# Fitting a minibinder to a greasy, charged surface

A surface that mixes aromatic rings and methionines with charged side chains poses a chemical problem. A partner has to cover the nonpolar groups without stranding charges away from water, and it has to keep its own fold while doing so. Here that surface belongs to the pentacotripeptide-repeat region of a PRORP domain-containing protein from flowering plants (Mesangiospermae).

Target sequence: MERALSLLLSRGFPVDSAAGDAFLRYYSRFASLDDLEGVYAWLKRSRHLPRPAGIRAVALAYVRDRELYRLGRFLRDVGLGRKDLGNLLWNLLLLSYAAAFKMKSLQREFLNMVRAGFCPDVTTFNVRLLAFSRMSMFWDLHLSLDHMQRAGIVPDLVTYGCVVDSYLDRRLGRNLRFALDKMNLDDPPRVSTDSLVFEAFGKGSFHSTAEAFLEFRRNSPWTYRKVVATYLRKQYRSDRNQIFWNY

The binder has 65 residues and meets the target with two helices.

Starting design: GLSYEERKKKVEEYMKKNKKTYDKLVQKVEKEVEEMGLTDKNFKEVLFKYKDEFQKLNKFVYDLD

Structure prediction before any mutation:
């Protein structure tokens, strides 16, 4: 496909940034990583800056193949200081470390993001929470939830999934209430987190089931409180050893 | 450094080896909070009481990087 791009240019077809992004999206879906990198290198030599859609497409290809070191190099090559991209590059860099089980690097680069003048958002916090939840790092999970609250970051459905799944996997349903009481229980459920996290981490039991509830009963005035309560009722209906009355 | 697959394997082995210890520690927190009273303040105090034990278990994951 790099040959097709070269052919278009040899025939005098100009490639602008939108066309460049289209090539990145196409190669991400249908070509090898080597071919994708070739397209990116060609666009860079042509002084076309990648746009968010192209960056996301390249990142997706690296995540699918678990080429997380190469993803990090790509993001640094694009330029972590680009404020016009918002948090996109930083959130993807943190995702690469979290997915790769590189927890020192994750925490260090979270701090570097702040020091560089970028404000962590719900995606930023959920990348850390997903990593902690997957590795059963319960203490770090609670510290990160407290940090998220102090920073004023509104939890979303991914946040709830990290908390609910972590507690229930450990049979700690009685203490789940204390974790959730600091969150936005009366808000309608939403996913504000960058969907690329799902390629690296998937969706847990709570998140997937919550989406099924929301789809099945679209006219219901769902809140996180109602979704949690419904989930616990279905999940533990026959569990004689635990009773979850509050969620 | 370690490849992605090598790091994943080491983390999975560590998690399997230490899952019961982690779960017992968290269940100990739950039991002590229940005995003191189910409040956010008591939960945080008991959780902090076991800070060093949690950090000791987490050290392997951080040292892998």
């Amino acid at each position: 496909m790099e040959r097709a791009l070269s052919l278009l240019l040899s025939r005098g077809f100009p490639v602008d940034s939108a066309a460049g992004d289209a090539f990145l999206r196409y190669y991400s879906r249908f070509a090898s990583l080597d071919d994708l990198e070739g397209v990116y290198a060609w666009l860079k030599r042509s002084r076309h800056l990648p746009r968010p859609a192209g960056i996301r497409a390249v990142a997706l290809a690296y995540v699918r193949d678990r080429e997380l070191y190469r993803l990090g190099r790509f993001l640094r090559d694009v330029g972590l200081g680009r404020k016009d991209l918002g948090n996109l590059l930083w959130n993807l860099l943190l995702l690469s470390y979290a997915a790769a089980f590189k927890m020192k690097s994750l925490q260090r680069e979270f701090l570097n993001m702040v020091r560089a003048g970028f404000c962590p958002d719900v995606t930023t916090f959920n990348v850390r929470l997903l990593a902690f939840s997957r590795m059963s790092m319960f203490w770090d999970l609670h510290l990160s939830l407290d940090h998220m609250q102090r920073a004023g970051i509104v939890p979303d459905l991914v946040t709830y999934g990290c908390v609910v799944d972590s507690y229930l996997d450990r049979r700690l349903g009685r203490n789940l209430r204390f974790a959730l009481d600091k969150m936005n229980l009366d808000d309608p459920p939403r996913v504000s987190t960058d969907s690329l996290v799902f390629e690296a981490f998937g969706k847990g039991s709570f998140h997937s089931t919550a989406e099924a509830f929301l789809e099945f009963r679209r006219n219901s005035p769902w809140t996180y409180r109602k979704v949690v309560a419904t989930y616990l009722r279905k999940q533990y209906r026959s569990d004689r050893n635990q009773i979850f009355w509050n969620y | 450094g370690l490849s992605y697959e090598e790091r994943k394997k080491k983390v999975e082995e560590y998690m399997k080896k230490n899952k019961k210890t982690y779960d017992k520690l968290v269940q100990k927190v739950e039991k002590e909070v229940e005995e003191m009273g189910l409040t956010d303040k008591n939960f945080k105090e008991v959780l902090f009481k076991y800070k060093d034990e949690f950090q000791k278990l987490n050290k392997f994951v951080y040292d892998l990087d």

All structures and binding outcomes here are computed, not measured. Each round mutates the running best, initially the starting design, and only improvements are carried forward. Residues numbered up to 65 are the binder's; every target residue mentioned has a higher number.

## The chain ends and the aromatic patches

Binder Tyr4 hydrogen-bonds to target Arg66 and lies against Leu68, Ala100 and Phe101, while binder Lys8 also touches Phe101. Does p.Tyr4Val + p.Lys8Tyr bring about stronger binding than that of the running best?

No, predicted binding weakens. Val4 reaches only Ala100, while Tyr8 keeps Phe101 and adds Arg134. Losing the broad reach of Tyr4 is a plausible cause, though the two mutations are not tested separately.

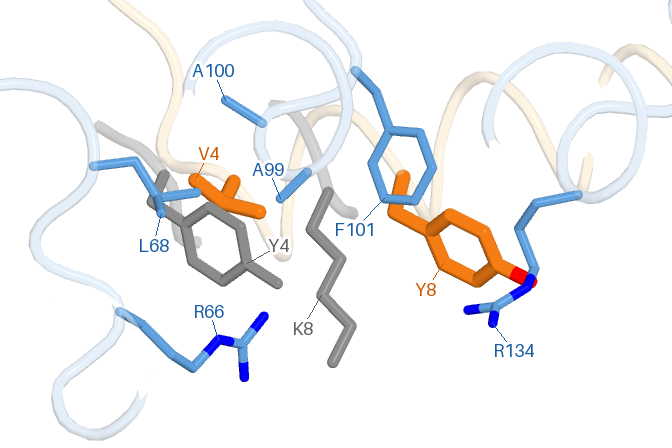
The p.Tyr4Val + p.Lys8Tyr site, with old side chains in gray, new ones in orange and target residues, including Arg66, Phe101 and Arg134, in blue. Here and below, any dashes link polar atoms that lie close in one sampled model; the discussion ignores those that don't recur across predictions.

The binder's terminal Asp65 rests against target Lys102 and Lys104, with hydrogen bonds to Ser105 and the Lys104 backbone. Does the p.Asp65Tyr variant gain or lose affinity?

It loses affinity in the prediction. Tyr65 finds no lasting contact with the target. The missing hydrogen bonds may contribute in this particular design, although that need not hold in others.

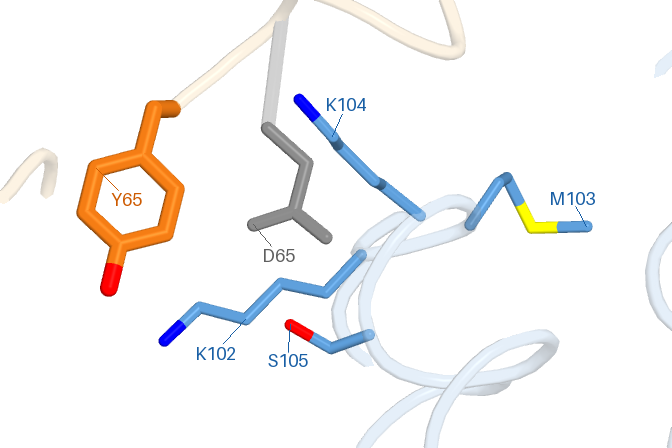
The p.Asp65Tyr site beside target Lys102, Lys104 and Ser105.

Binder Lys8 leans on target Phe101, and Leu47, in the second helix, meets Trp139 and His142. Will the target be bound less tightly after p.Lys8Asn + p.Leu47Phe?

Yes, far less tightly, as modelled. Asn8 only grazes Phe101, and Tyr4 loses both its Phe101 contact and its hydrogen bond to Arg66. Phe47 keeps the same neighbors as leucine. Loosening around Phe101 may explain the loss, but a poor fit of the larger ring at 47 cannot be excluded.

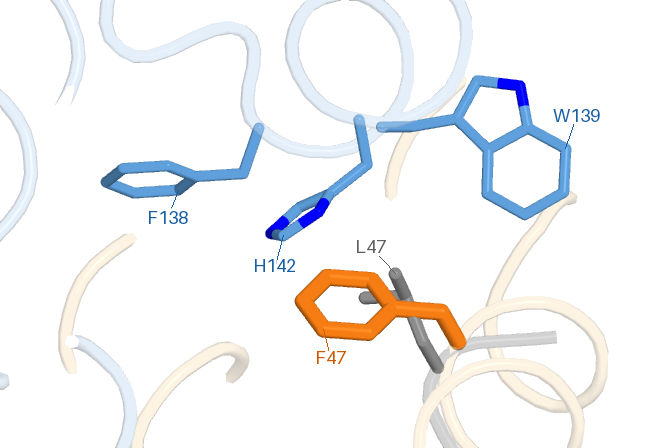
The p.Leu47Phe site with target Phe138, Trp139 and His142.

## The center, around target Met135 and Phe138

Binder Met15 and Val61 touch target Met135 from different helices. What is the net effect on binding of p.Met15Leu + p.Val61Phe?

A net gain is predicted, and both mutations enter the running best. Leu15 keeps Met135, Phe61 spans Met135 and Met137, and binder Phe43 picks up Phe138. Flexible methionines often fit well around aromatic rings, though this round alone cannot divide the credit.

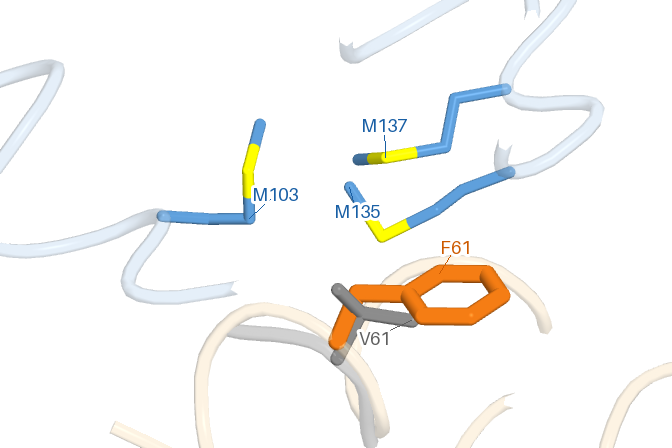
The p.Val61Phe site among target Met103, Met135 and Met137.

In the running best, Tyr22 hydrogen-bonds to the target backbone at Ser136 and Phe138 and also touches Arg170. Does the p.Tyr22Phe variant still hold onto the target as well as before?

Yes, and even better by prediction, so Phe22 is kept. It retains only contact with Ser136, so the contacts do not explain the gain. Perhaps removing the hydroxyl from water costs more than its hydrogen bonds repay.

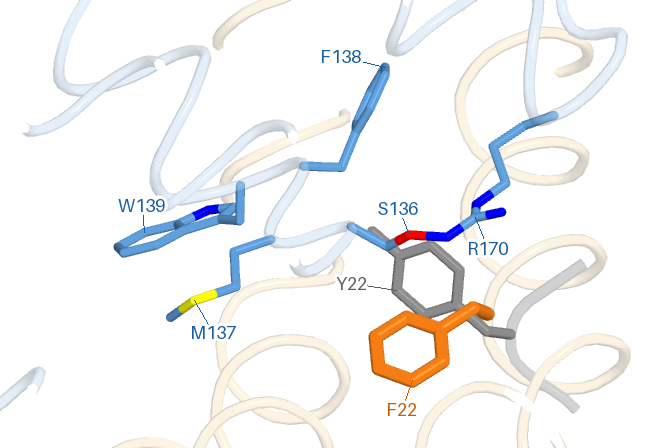
The p.Tyr22Phe site near target Ser136, Phe138 and Arg170.

Along the binder's first helix, Val11 sits against target Phe101 and Met135, and Glu30 against Leu172 and Asn175. Does p.Val11Trp + p.Glu30Gly make the association less stable?

Yes, the computed association becomes much less stable. Trp11 adds Arg134, but Gly30 scarcely reaches Asn175, and Tyr4 no longer rests on Arg66. Tryptophan may crowd its site, while glycine removes a side chain and tends to destabilize helices. Either or both could be responsible.

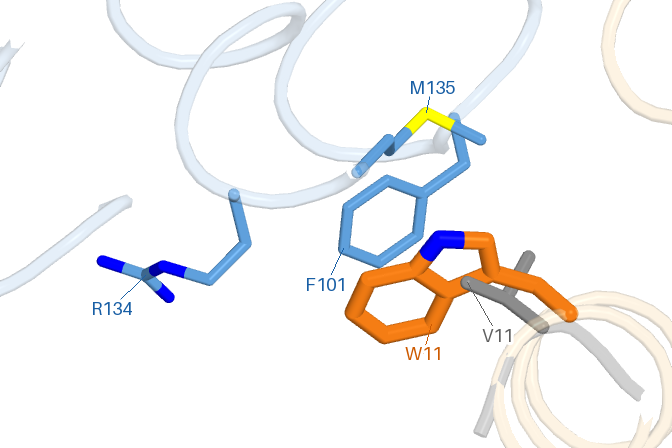
The p.Val11Trp site with target Phe101, Arg134 and Met135.

Binder Phe61 lies across target Met135 and Met137. Does the reversion p.Phe61Val strengthen binding relative to the running best?

No, modelled binding weakens, and Phe61 stays. Val61 touches Met103 and Met135 but misses Met137. Because Leu15 remains in place, this round isolates a benefit from Phe61, probably its longer nonpolar reach across the methionines.

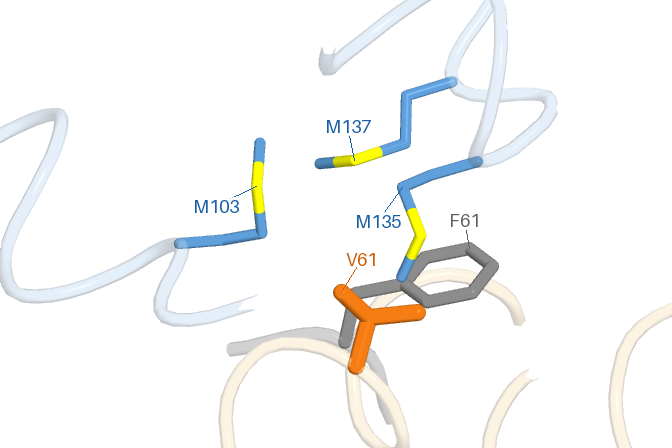
The p.Phe61Val site among target Met103, Met135 and Met137.

## The flank around target Asn175 and Phe178

Binder Glu30 lies against target Leu172 and Asn175. Is affinity gained or lost with p.Glu30Phe?

Predicted affinity rises, and Phe30 joins the running best. The ring keeps both neighbors and adds target Phe138, Tyr167 and Phe178. Nearby, binder Val26 gains Arg170 and Leu38 gains Phe178. This largely aromatic pocket probably suits a nonpolar ring better than a carboxylate, which is costly to take out of water.

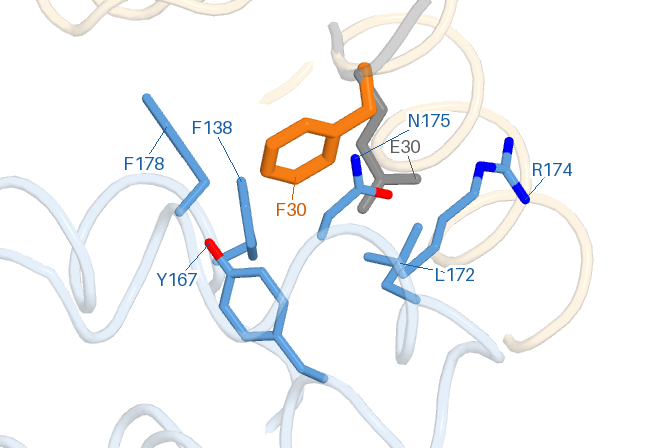
The p.Glu30Phe site with target Phe138, Tyr167, Leu172, Asn175 and Phe178.

One helical turn along, Glu34 forms a salt bridge with target Arg174 and a hydrogen bond with Asn175. Will the target be held less tightly after p.Glu34Asp?

No, about equally tightly in the model, and Glu34 remains. The shorter Asp34 loses both interactions and just brushes Asn175. They seem to add little net stability, perhaps because water competes for the same groups.

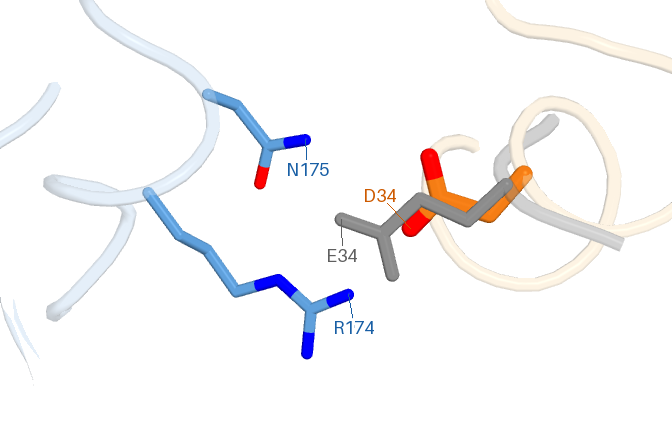
The p.Glu34Asp site beside target Arg174 and Asn175.

Leu38, in the binder's connecting loop, touches target Phe178, while Phe43 meets Phe138, His142 and Phe178. What is the net effect of altering the running best by p.Leu38Met + p.Phe43Val?

A net loss in binding is computed. Met38 keeps Phe178, but Val43 gives up Phe138 and His142. Binder Phe30 also loses Phe178, and Val26 loses Leu172. Shrinking residue 43 plausibly loosens the whole cluster, although Met38 may share the blame.

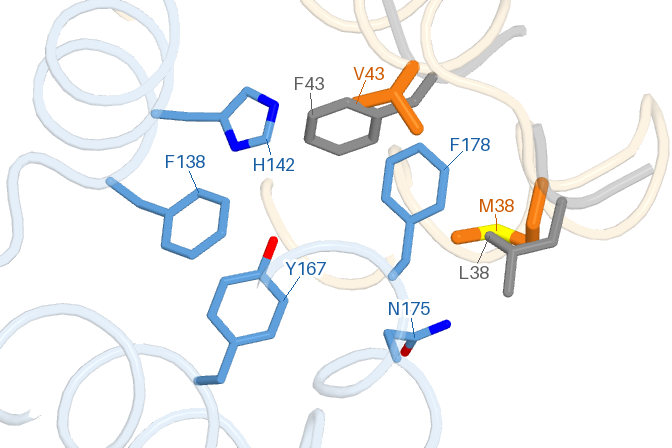
The p.Leu38Met + p.Phe43Val site with target Phe138, His142 and Phe178.

## Along the binder's second helix

Binder Phe48 makes only glancing contact with target Trp139. Does the p.Phe48Gln variant hold on as well as before?

Yes, about as well, the prediction says, and the mutation is not kept. Gln48 is similarly peripheral, and binder Tyr62 loses its hydrogen bond to Asp140. A ring that covers so little of the target probably contributes little to binding.

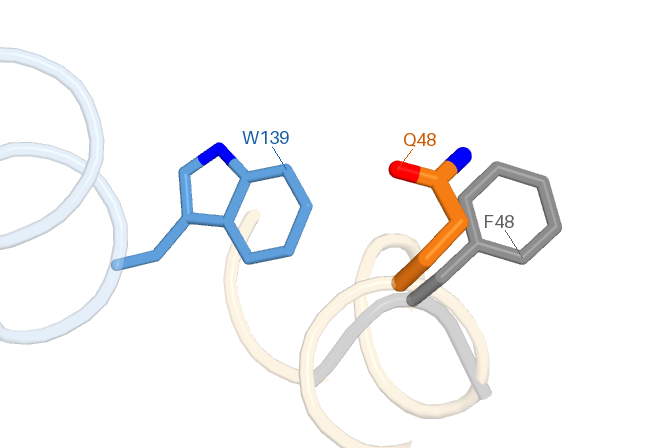
The p.Phe48Gln site near target Trp139.

Binder Phe61 covers target Met135 and Met137. Does p.Phe61Tyr destabilize the association?

No, expected stability is about the same, so Phe61 stays. Tyr61 keeps both methionines, adds Met103 and hydrogen-bonds to the Met135 backbone, while the bond from Tyr62 to Asp140 disappears. These changes may cancel, or the shared ring may simply matter most.

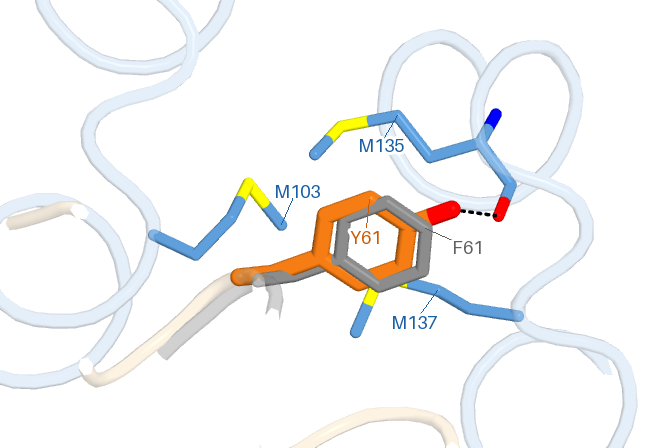
The p.Phe61Tyr site among target Met103, Met135 and Met137.

Binder Phe54 rests on target Phe138 and Trp139. Does p.Phe54Met produce stronger binding?

No, predicted binding roughly matches the running best, which is unchanged. Met54 touches the same rings, suggesting that a sizable nonpolar side chain serves here whether or not it is aromatic.

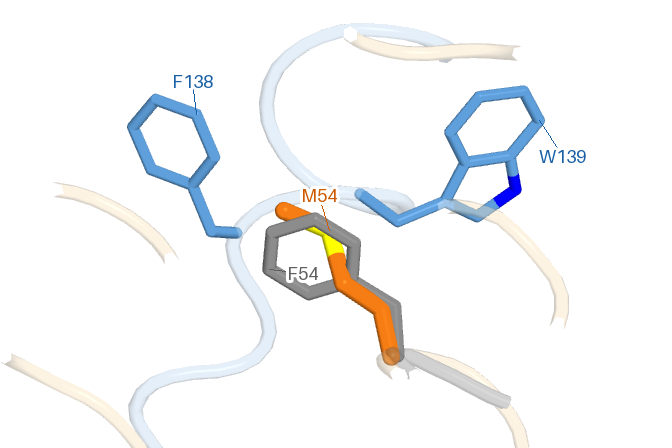
The p.Phe54Met site against target Phe138 and Trp139.

## The charged edges and their neighbors

Binder Asp65 still touches target Lys102 and hydrogen-bonds to Ser105 and the Lys104 backbone. Does the p.Asp65Trp variant gain or lose affinity?

Neither; computed affinity is essentially unchanged, and Asp65 stays. Trp65 merely skims Lys102, while binder Tyr62 trades Lys104 for Gln107. The terminal hydrogen bonds therefore look dispensable here. The earlier loss with tyrosine comes from a different binder background, and the contacts do not settle why the outcomes differ.

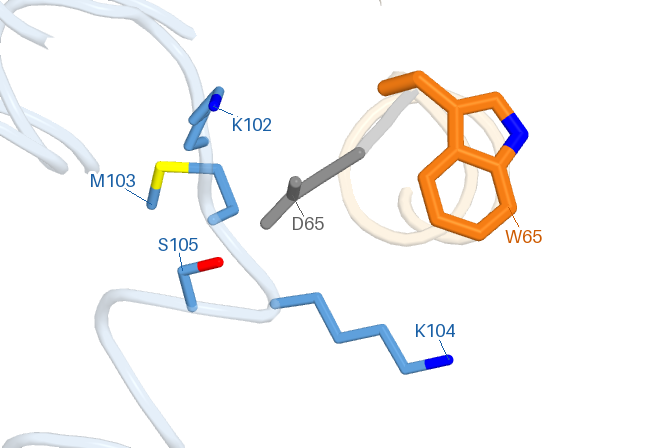
The p.Asp65Trp site beside target Lys102, Lys104 and Ser105.

Binder Asp63 has only slight contact with target Lys104 in the running best. Will binding be less tight after p.Asp63Glu?

No, it is predicted to be about as tight, and Asp63 is retained. Glu63 has no persistent target partner, so there is probably little at stake in lengthening this acid.

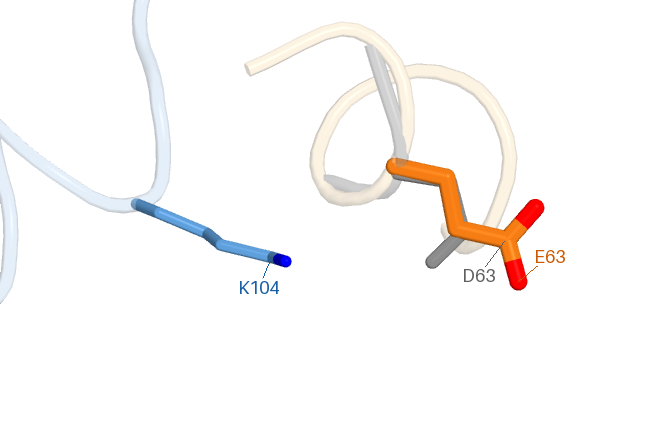
The p.Asp63Glu site near target Lys104.

Binder Glu34 pairs with target Arg174 and hydrogen-bonds to Asn175. What net effect does p.Glu34Trp have on binding?

No clear effect is predicted, and the running best stands. Trp34 gives up the salt bridge, hydrogen-bonds to Asn175 and touches target Tyr247, as binder Lys31 now does too. Together with the aspartate result, this suggests a tolerant position where new contacts need not pay off.

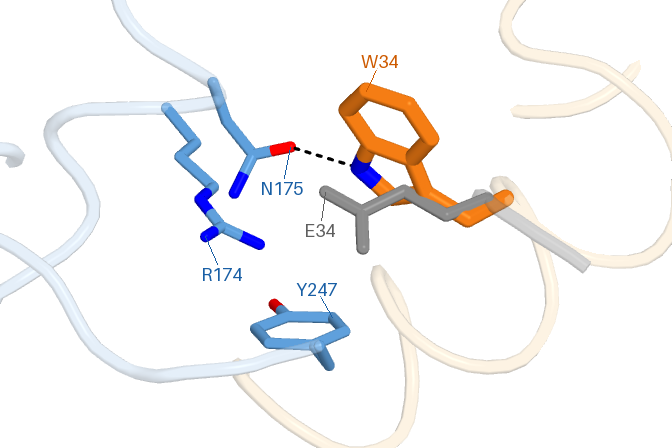
The p.Glu34Trp site with target Arg174, Asn175 and Tyr247.

Binder Lys44 forms a salt bridge with target Asp146 but sits near the like charge of Lys182, while Phe61 covers Met135 and Met137. Does the p.Lys44Glu + p.Phe61Leu variant still hold the target as well?

Yes, about as well in the model, and neither mutation is kept. Glu44 now faces the like charge of Asp146, Leu61 keeps both methionines, and binder Asp63 gains a salt bridge to Lys104. Leucine may have the reach that valine lacks, though opposing effects could be hidden in the pair.

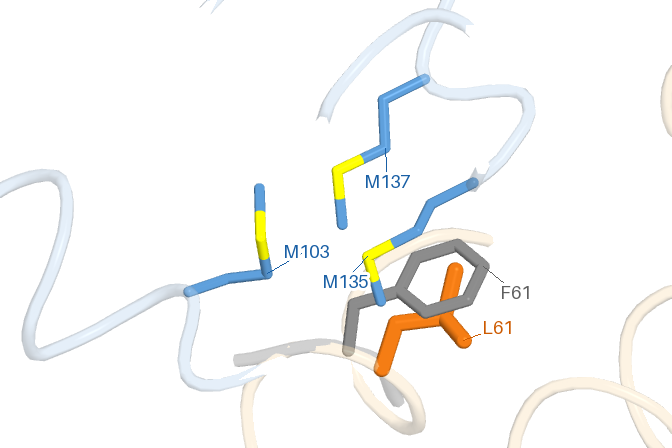
The p.Phe61Leu site among target Met103, Met135 and Met137.

Binder Asp65 lies against target Lys102 and Lys104 and hydrogen-bonds to Ser105. Does p.Asp65Val make the complex less stable?

No, modelled stability is about the same, and the mutation is not adopted. Val65 makes no sustained contact, and Tyr62 again picks up Gln107. As with tryptophan, the rest of this interface appears able to manage without the terminal hydrogen bonds.

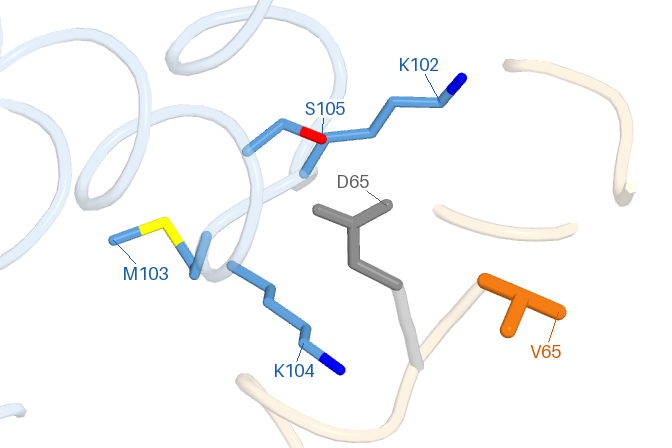
The p.Asp65Val site beside target Lys102, Lys104 and Ser105.

## The whole interface

The overall best design carries p.Met15Leu + p.Tyr22Phe + p.Glu30Phe + p.Val61Phe. It is predicted to bind far better than the starting design, and its interface is modelled with confidence.

Final design: GLSYEERKKKVEEYLKKNKKTFDKLVQKVFKEVEEMGLTDKNFKEVLFKYKDEFQKLNKFFYDLD

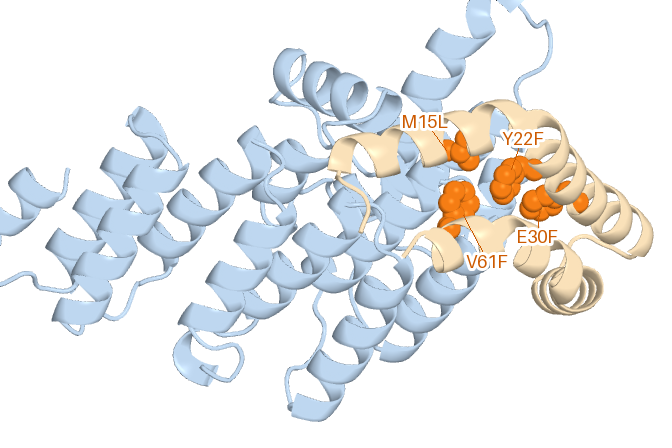
The final complex, with the target in pale blue, the binder in pale orange and side chains that differ from the start as orange spheres.

The predictions favor nonpolar side chains that reach the target's aromatic and methionine clusters. The clearest cases are binder Phe30, in the pocket lined by target Phe138, Tyr167, Leu172 and Phe178, and binder Phe61, across Met135 and Met137. Tyrosine also serves at 61, and leucine may, but valine falls short. At 22, phenylalanine is favored over tyrosine despite the lost hydrogen bonds, and at 54 either phenylalanine or methionine fits. The separate contribution of Leu15 is unknown.

Paired mutations give less certain support for keeping Tyr4, Lys8 and Val11 around target Phe101, Leu38 and Phe43 near Phe178, and Leu47 on Trp139. Binder positions 34, 48 and 63 tolerate the changes tried without improving. Asp65 is replaceable in the final design, but no substitute tried does better.

For this target, the predictions favor filling the nonpolar pockets over adding contacts at the edges. They argue against an acid at 30 or a short side chain at 61 and, more tentatively, against shrinking Tyr4 or Phe43, adding bulk at 11 or 47, or placing glycine at 30 in the first helix.